The target is a histidine phosphatase family protein from a Pseudomonadota bacterium.

Target sequence: MPKTPKNFYIFRHGECPLNVSGRIQGQTFDGELTEKGRAQARRAGRKLQNKNIEIIVSSPMKRARQTAAIVASYVKAPIVFDDRLKEVNMGIVEGMHISEVEKKYKDIYLKWRDCRLEDTTTRFENGETKAEVRQRILEVLNHYAEETDYICIGVSGHGITISQTLLSLGIRKYDIPNGSVMHLTYRGHNWNYNGFVED

Starting binder sequence: MLYYRVYKKAYEFFYYLATKPLTEAQIKKIIEKEIRKYEKKPDSKESKILADFFKNQLKSNYALEFIKELREVRKDQ

Modelled complex:
Amino acid sequence: MPKTPKNFYIFRHGECPLNVSGRIQGQTFDGELTEKGRAQARRAGRKLQNKNIEIIVSSPMKRARQTAAIVASYVKAPIVFDDRLKEVNMGIVEGMHISEVEKKYKDIYLKWRDCRLEDTTTRFENGETKAEVRQRILEVLNHYAEETDYICIGVSGHGITISQTLLSLGIRKYDIPNGSVMHLTYRGHNWNYNGFVED
Amino acid sequence: MLYYRVYKKAYEFFYYLATKPLTEAQIKKIIEKEIRKYEKKPDSKESKILADFFKNQLKSNYALEFIKELREVRKDQ
């Protein structure tokens, strides 16, 4: 086991049109970054250019891979894709405006929004539980932490996948702004959250 | 770390292509030529990894999208 801490810089994709419109994207609606989203991605790249990132592991979803490509231009790291980094599958509510979901699926939406670590069953029809998201994200992170020799890894992901990663570490942080970059370290089978990377 | 060095070489090639006034069709043909070059070295683990990497990048159309993004960043310079 490596005794040197491994650094993970996890960033949320930049803004895309459905972020602006208040509609649920999930996995079905995979739009391109807005101009603001591209600026957010460039800012993330500048925050990371001196971190010696060796590889970026990215969700294959267009918004995440565009963000990863922009960051890669600053850090000069290769990108690999992993389907397990995709945003949550929200099933039948994908494409709906959040207000429509609140009205039509009130009880399940309230449980979904109130997400607790012990809730392993709440899902929208044809969708995933947040527990399933935590599992698949941690499988990717643990793979790079335990089974590779990389010591500084970038991760291009999504809002819910990032908040669920933090929740798995006991950290309740639900506001993950577009383009934000978080720093985790891995040492001795333990993950530590080190906050947002600032300018 | 064989995969790190191989992937780094592959992305350096993409960075190089982004500096050239090439069409998407020309970029695709150049990458296909690189694949064939590496496939002629079947006993090289690095060549096999490079060939597989470039094949996957073309299959997904990802190489072209990545080079497009690199070109846009370069316009700010």

All structures and binding effects described here were predicted by a model, and none was measured in an experiment.

The first variant changed Y to H at position 11, in helix 1 of the starting binder. The tyrosine had packed against target P78 and I79 and formed a hydrogen bond with the I79 backbone. This variant was less likely to bind, by the model, and the starting design remained the running best. No reliable binding arrangement emerged. Histidine is shorter and more polar than tyrosine, so it may have covered this edge of a target strand less well.

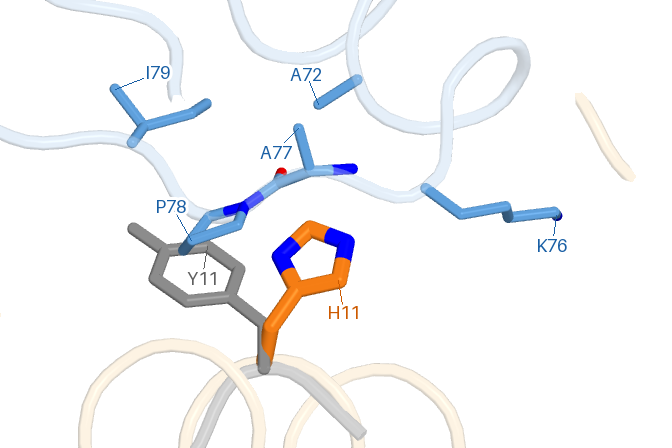
Y to H at position 11 near target P78 and I79, with the old side chain in gray, the new one in orange and target residues in blue. The close-ups each come from a single predicted structure, whose polar contacts are dashed; the discussion ignores those that don't recur across predictions.

In helix 4, binder E69 formed a salt bridge with target R38 and lay against target A69. Changing E to Y at position 69 was strongly disfavored by the calculation, and the mutation was dropped. The model could not place the binder with confidence. A likely reason is that tyrosine removed the negative charge that paired with the arginine, while also adding bulk.

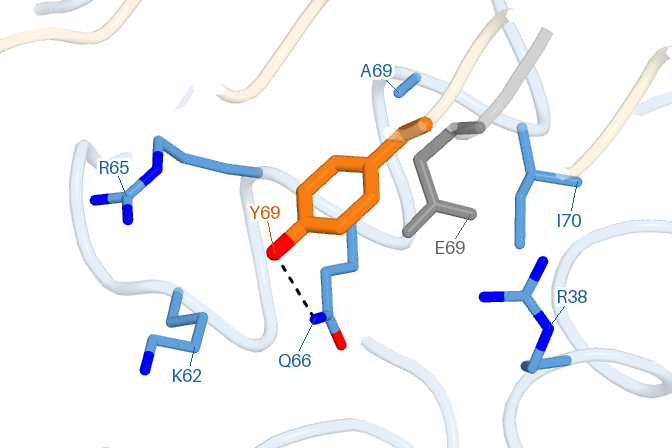
E to Y at position 69, with target R38, Q66 and A69.

The mutation F to H at position 53, in helix 3, replaced a ring that only grazed target I79. It scored below the running best and was set aside. The binder's placement became uncertain, which so marginal a contact does not explain. The phenylalanine may have supported the binder's own hydrophobic packing.

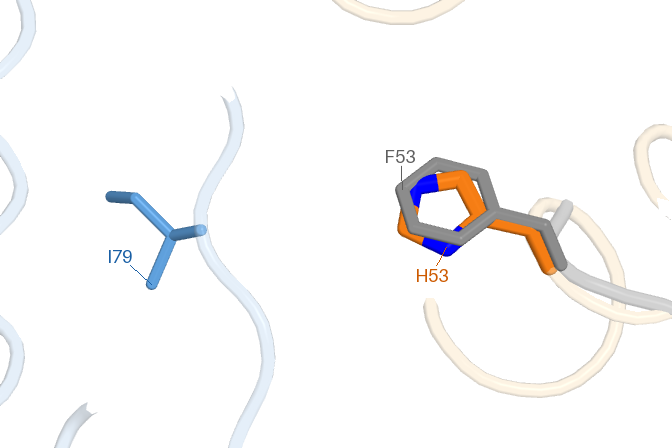
F to H at position 53 near target I79, with the variant superimposed on the earlier design.

Binder Y4, in helix 1, rested on the target loop residues E54 and Y150. With Y to L at position 4, the design scored level with the running best, which was retained. Leucine touched E54 but not Y150. Binder Y3 and Y7 picked up target Y150, and Y7 also met target I55, while binder Y11 lost its packing and hydrogen bond with target I79. These gains and losses may have offset each other.

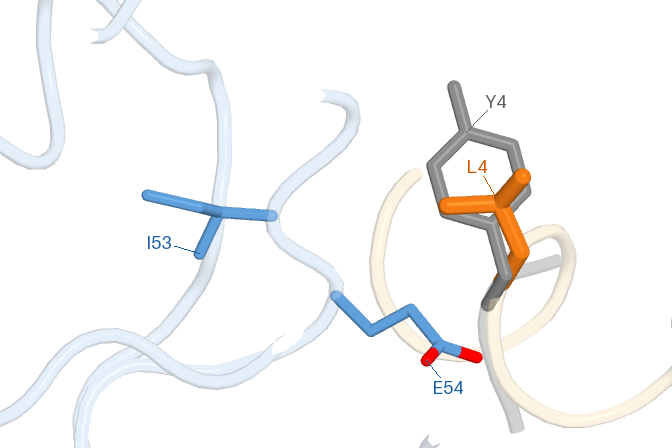
Y to L at position 4 beside target I53 and E54, with the earlier binder superimposed on the variant.

The next variant changed E to A at position 72, a site in helix 4 with no consistent target contact. The calculation neither favored nor disfavored it, and the glutamate stayed. Alanine made no lasting contact either, suggesting that this side chain contributed little to the interface.

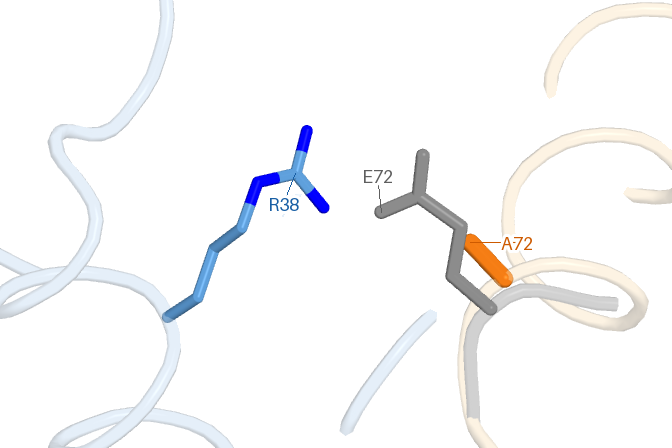
E to A at position 72, shown with target R38.

Changing E to K at position 69 reversed the charge of the residue that paired with target R38 and touched target A69. The mutation was predicted to destabilize the complex severely and was not kept. No dependable model of the complex resulted. Lysine could not replace the salt bridge, and its positive charge probably repelled the arginine.

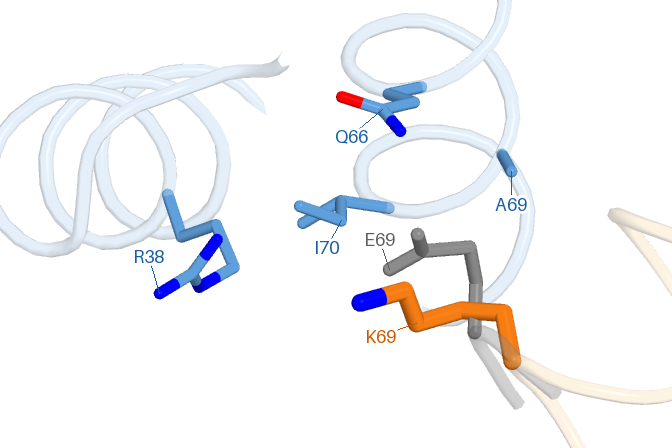
E to K at position 69, with target R38, Q66, A69 and I70.

The mutation Y to Q at position 11 exchanged the ring that lay on target P78 and I79, along with its hydroxyl bond to the I79 backbone, for a flexible amide. The variant scored far below the running best and was discarded. Its position on the target was unresolved. Glutamine can donate a hydrogen bond, so that ability alone seemed insufficient without the reach and flat surface of tyrosine.

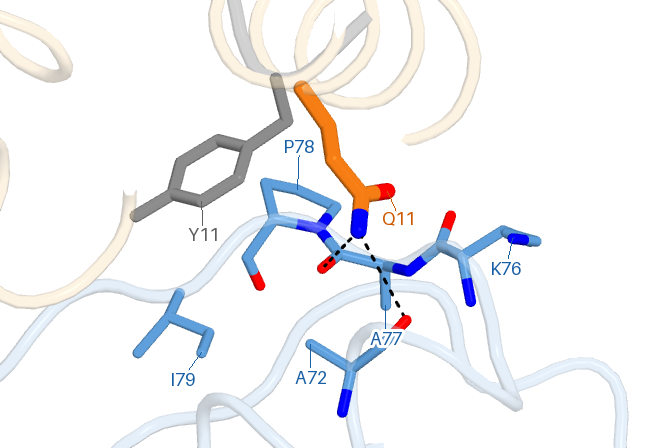
Y to Q at position 11, with target K76, A77, P78 and I79.

Binder F66, in helix 4, sat on a nonpolar patch formed by target A69, A72 and I79. After a change of F to T at position 66, the design was about as likely to bind as before, by the model, and the running best stood. Threonine only brushed target I79 and F81, and the binder shifted. Binder Y3 reached target D149, and binder Y7 gave up target V80 while gaining I55 and a hydrogen bond to Y150. Binder Y4 lost target Y150, and binder Y11 lost its backbone hydrogen bond. The rearrangement may have compensated for the missing ring.

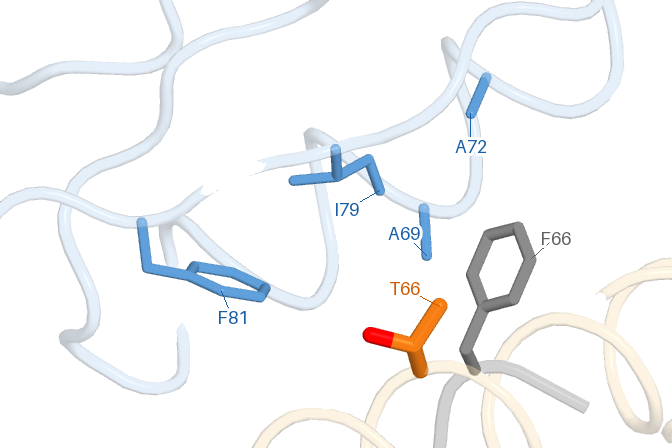
F to T at position 66, with target A69, A72, I79 and F81.

The mutation E to D at position 65 shortened a helix 4 side chain that formed a salt bridge with target R65. It was predicted to leave the stability of the complex essentially unchanged and was not adopted. Aspartate made the same salt bridge, presumably because the long, flexible arginine could reach either acid.

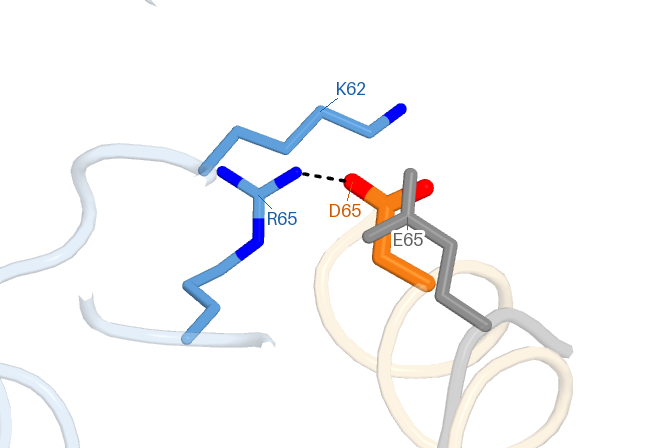
E to D at position 65, with target K62 and R65.

Changing F to I at position 66 put a branched hydrocarbon in place of the ring that touched target A69, A72 and I79. This variant scored about even with the running best and did not replace it. Isoleucine packed against target F81 instead. In helix 1, binder Y7 took over target Y150 from Y4, binder K8 met target K76, and binder Y11 traded its packing and hydrogen bond at target I79 for contact with A72. As with threonine, the interface appeared able to adjust to a smaller, uncharged residue.

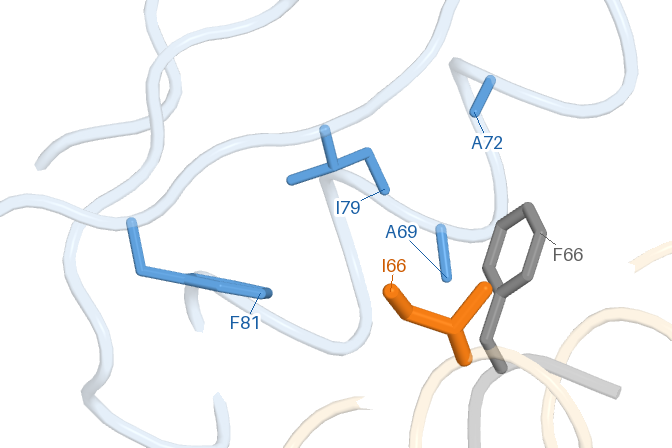
F to I at position 66, with target A69, A72, I79 and F81.

At the binder's N-terminus, M1 leaned on target D149. The calculation was indifferent to M to Q at position 1, so methionine was kept. Glutamine had no persistent contact with the target, which suggests that the original contact from this terminal loop counted for little.

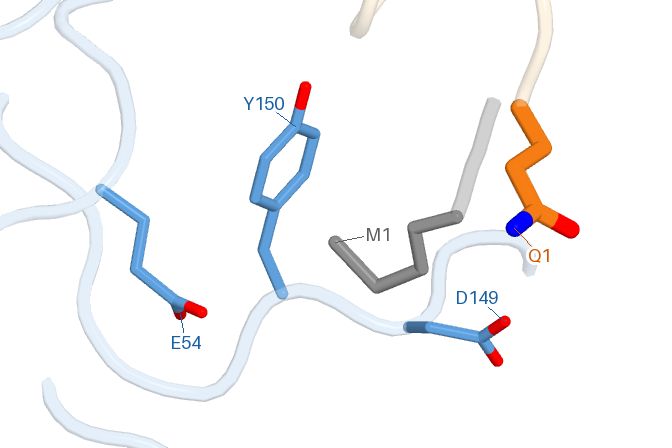
M to Q at position 1, with target E54, D149 and Y150.

The mutation F to D at position 66 introduced a carboxylate where phenylalanine had covered target A69, A72 and I79. The design was much less likely to bind, by the model, and was abandoned. No convincing bound arrangement was found. Since threonine and isoleucine had been tolerated, the likely problem was the charge: a carboxylate is costly to remove from water and bury against a nonpolar surface.

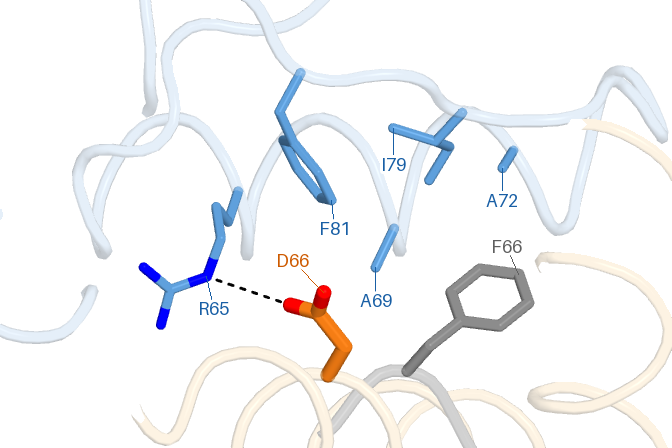
F to D at position 66, with target R65, A69, A72, I79 and F81.

Binder Y15, in helix 1, formed a hydrogen bond with the backbone of target A72 and packed against target K76. With Y to E at position 15, the predicted stability of the complex hardly moved, and the running best was unchanged. Glutamate made only glancing contact with K76 and no salt bridge. Binder Y11 left target I79, losing its hydrogen bond, and settled against target K76 and A77, perhaps covering some of the vacated surface.

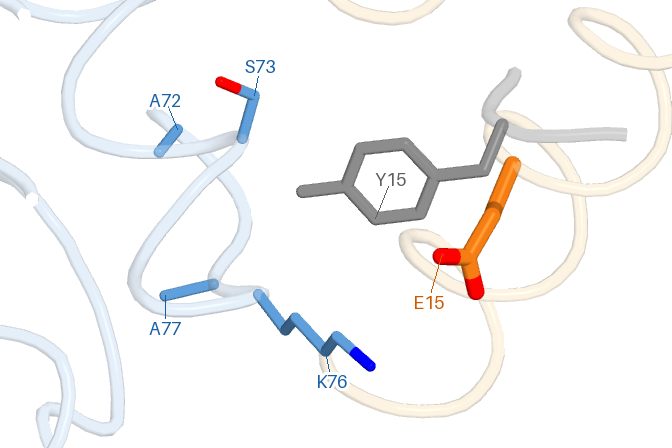
Y to E at position 15, with target A72, S73, K76 and A77.

Another variant changed E to R at position 69, replacing the acid that bridged to target R38 and rested on target A69. The calculation disfavored it heavily, and it was rejected. The binder again had no well-defined placement. Repulsion between arginines may have contributed, but the neutral tyrosine had also fared poorly. The loss of the negative charge was the most plausible cause common to Y, K and R.

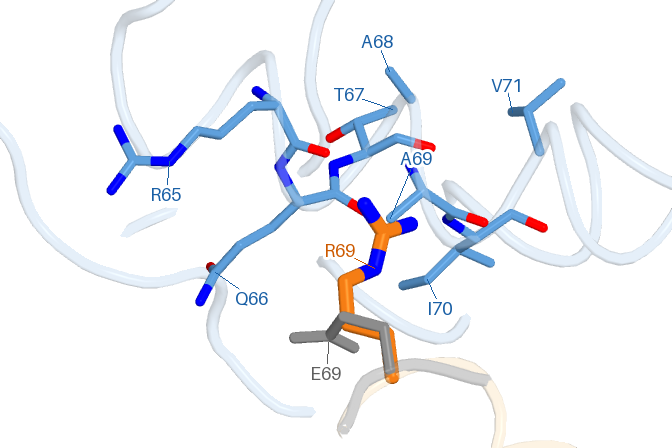
E to R at position 69 near target R65, Q66, A69 and I70, with the variant superimposed on the earlier design.

The mutation Y to I at position 11 put a purely aliphatic side chain where tyrosine had packed on target P78 and I79 and bonded to the I79 backbone. It was predicted to destabilize the complex greatly, so tyrosine remained. The model gave no trustworthy arrangement. Hydrophobicity alone apparently did not suffice, and histidine, the only aromatic replacement, had cost the least. Because several tolerated variants had lost the backbone hydrogen bond, the ring probably mattered more than that particular bond.

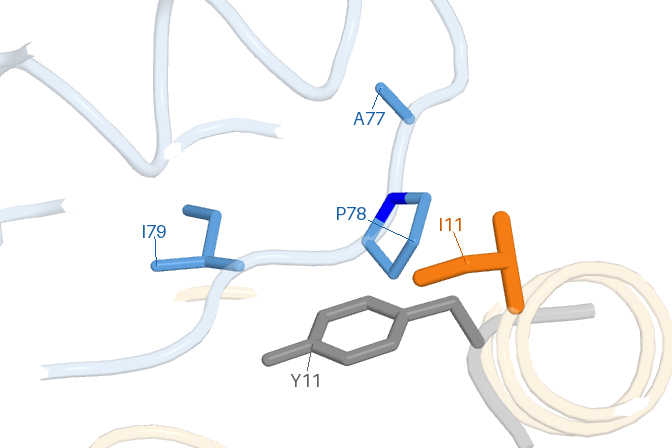
Y to I at position 11, with target A77, P78 and I79.

Binder L70, in helix 4, pressed against S73 on a target helix. Changing L to A at position 70 was strongly favored by the calculation, and this variant became the running best. Alanine made only light contact with S73. Binder Y15 now packed on that serine, while binder F66 lost contact with target A72. Such modest changes do not fully explain so large a predicted gain. Leucine may have crowded the small polar serine, whereas alanine, which suits helices well, may have let the surfaces settle together.

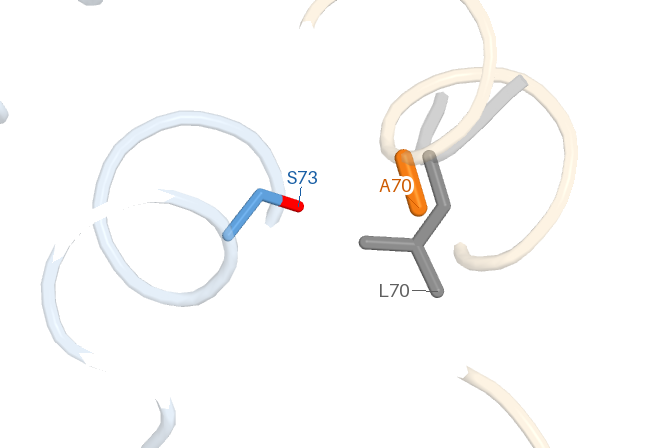
L to A at position 70, opposite target S73.

On the design carrying A70, the next variant changed Y to K at position 4, where tyrosine packed against target E54 and Y150. It was predicted to stabilize the complex and became the running best, with both mutations carried forward. Lysine formed salt bridges with target E54 and D149 while still lying against Y150. Its amine complemented these acidic loops, and its hydrocarbon stem could preserve some packing. Leucine had made no difference in the starting design, so the positive charge was the likely source of the gain.

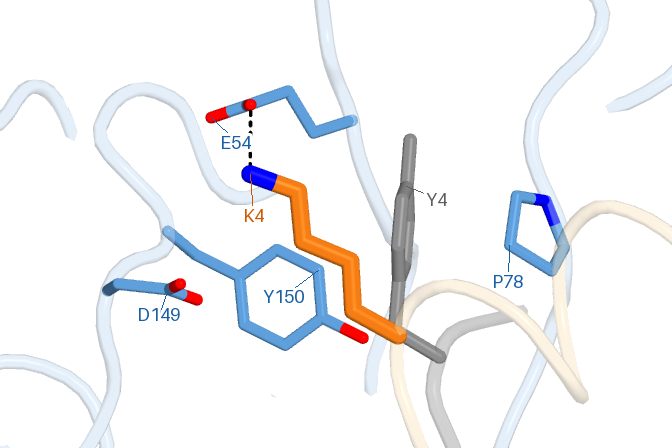
Y to K at position 4, with target E54, D149 and Y150.

Binder Y62, in helix 4, packed against target R65 and F81. The mutation Y to F at position 62 removed its hydroxyl group. The variant scored much the same as the running best and was not carried forward. Phenylalanine kept the existing contacts and also touched target A69 and I79. The ring seemed to do the work here, and the added contacts brought no clear predicted benefit.

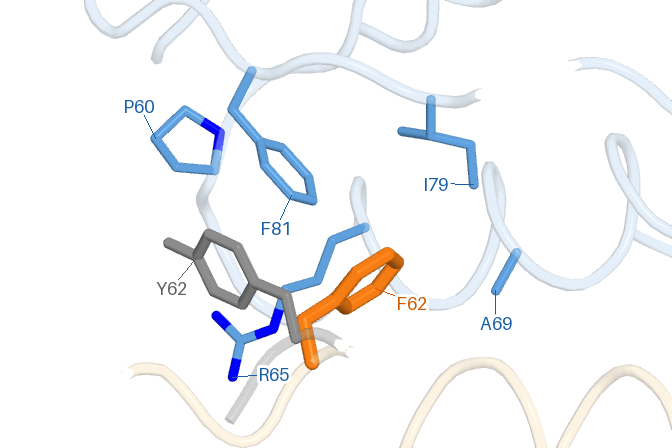
Y to F at position 62, with target R65, A69, I79 and F81.

The best design overall combined L to A at position 70 with Y to K at position 4. It scored far above the starting design, and its interface was predicted with confidence.

Final binder sequence: MLYKRVYKKAYEFFYYLATKPLTEAQIKKIIEKEIRKYEKKPDSKESKILADFFKNQLKSNYALEFIKEAREVRKDQ

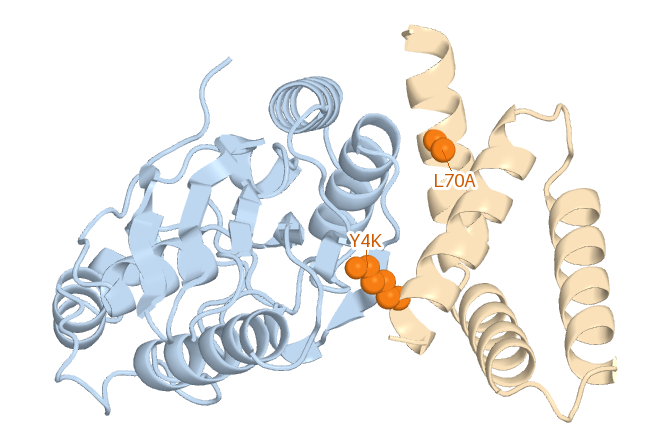
The final complex, with the target in pale blue, the binder in pale orange and the mutated side chains K4 and A70 as orange spheres.

For this target, the predictions favor a binder that lays helices 1 and 4 across a largely nonpolar surface and matches the charges around it. In helix 1, they favor lysine at position 4, facing target E54 and D149, and tyrosine at position 11, over target P78 and I79. Binder Y7 packed on target I55, P78 and V80, although it was never varied. Binder Y15 bonded to the backbone of target A72 and A77 in the final design, but glutamate had been tolerated there earlier.

In helix 4, the predictions favor glutamate at position 69, paired with target R38, and a small alanine at position 70, opposite target S73. Position 66 accepted the uncharged F, I and T, position 65 accepted either acid against target R65, and position 62 accepted Y or F against target F81. Binder V73 packed on target I70, S73 and Y74, and binder D76 formed a salt bridge with target R42, though neither was varied. Positions 1 and 72 appeared to matter little.

The predictions argue against replacing the acid at binder position 69 with a basic or aromatic residue, giving up the tyrosine at 11, placing a carboxylate at 66, keeping a bulky leucine at 70, or exchanging the phenylalanine at 53 for the more polar histidine.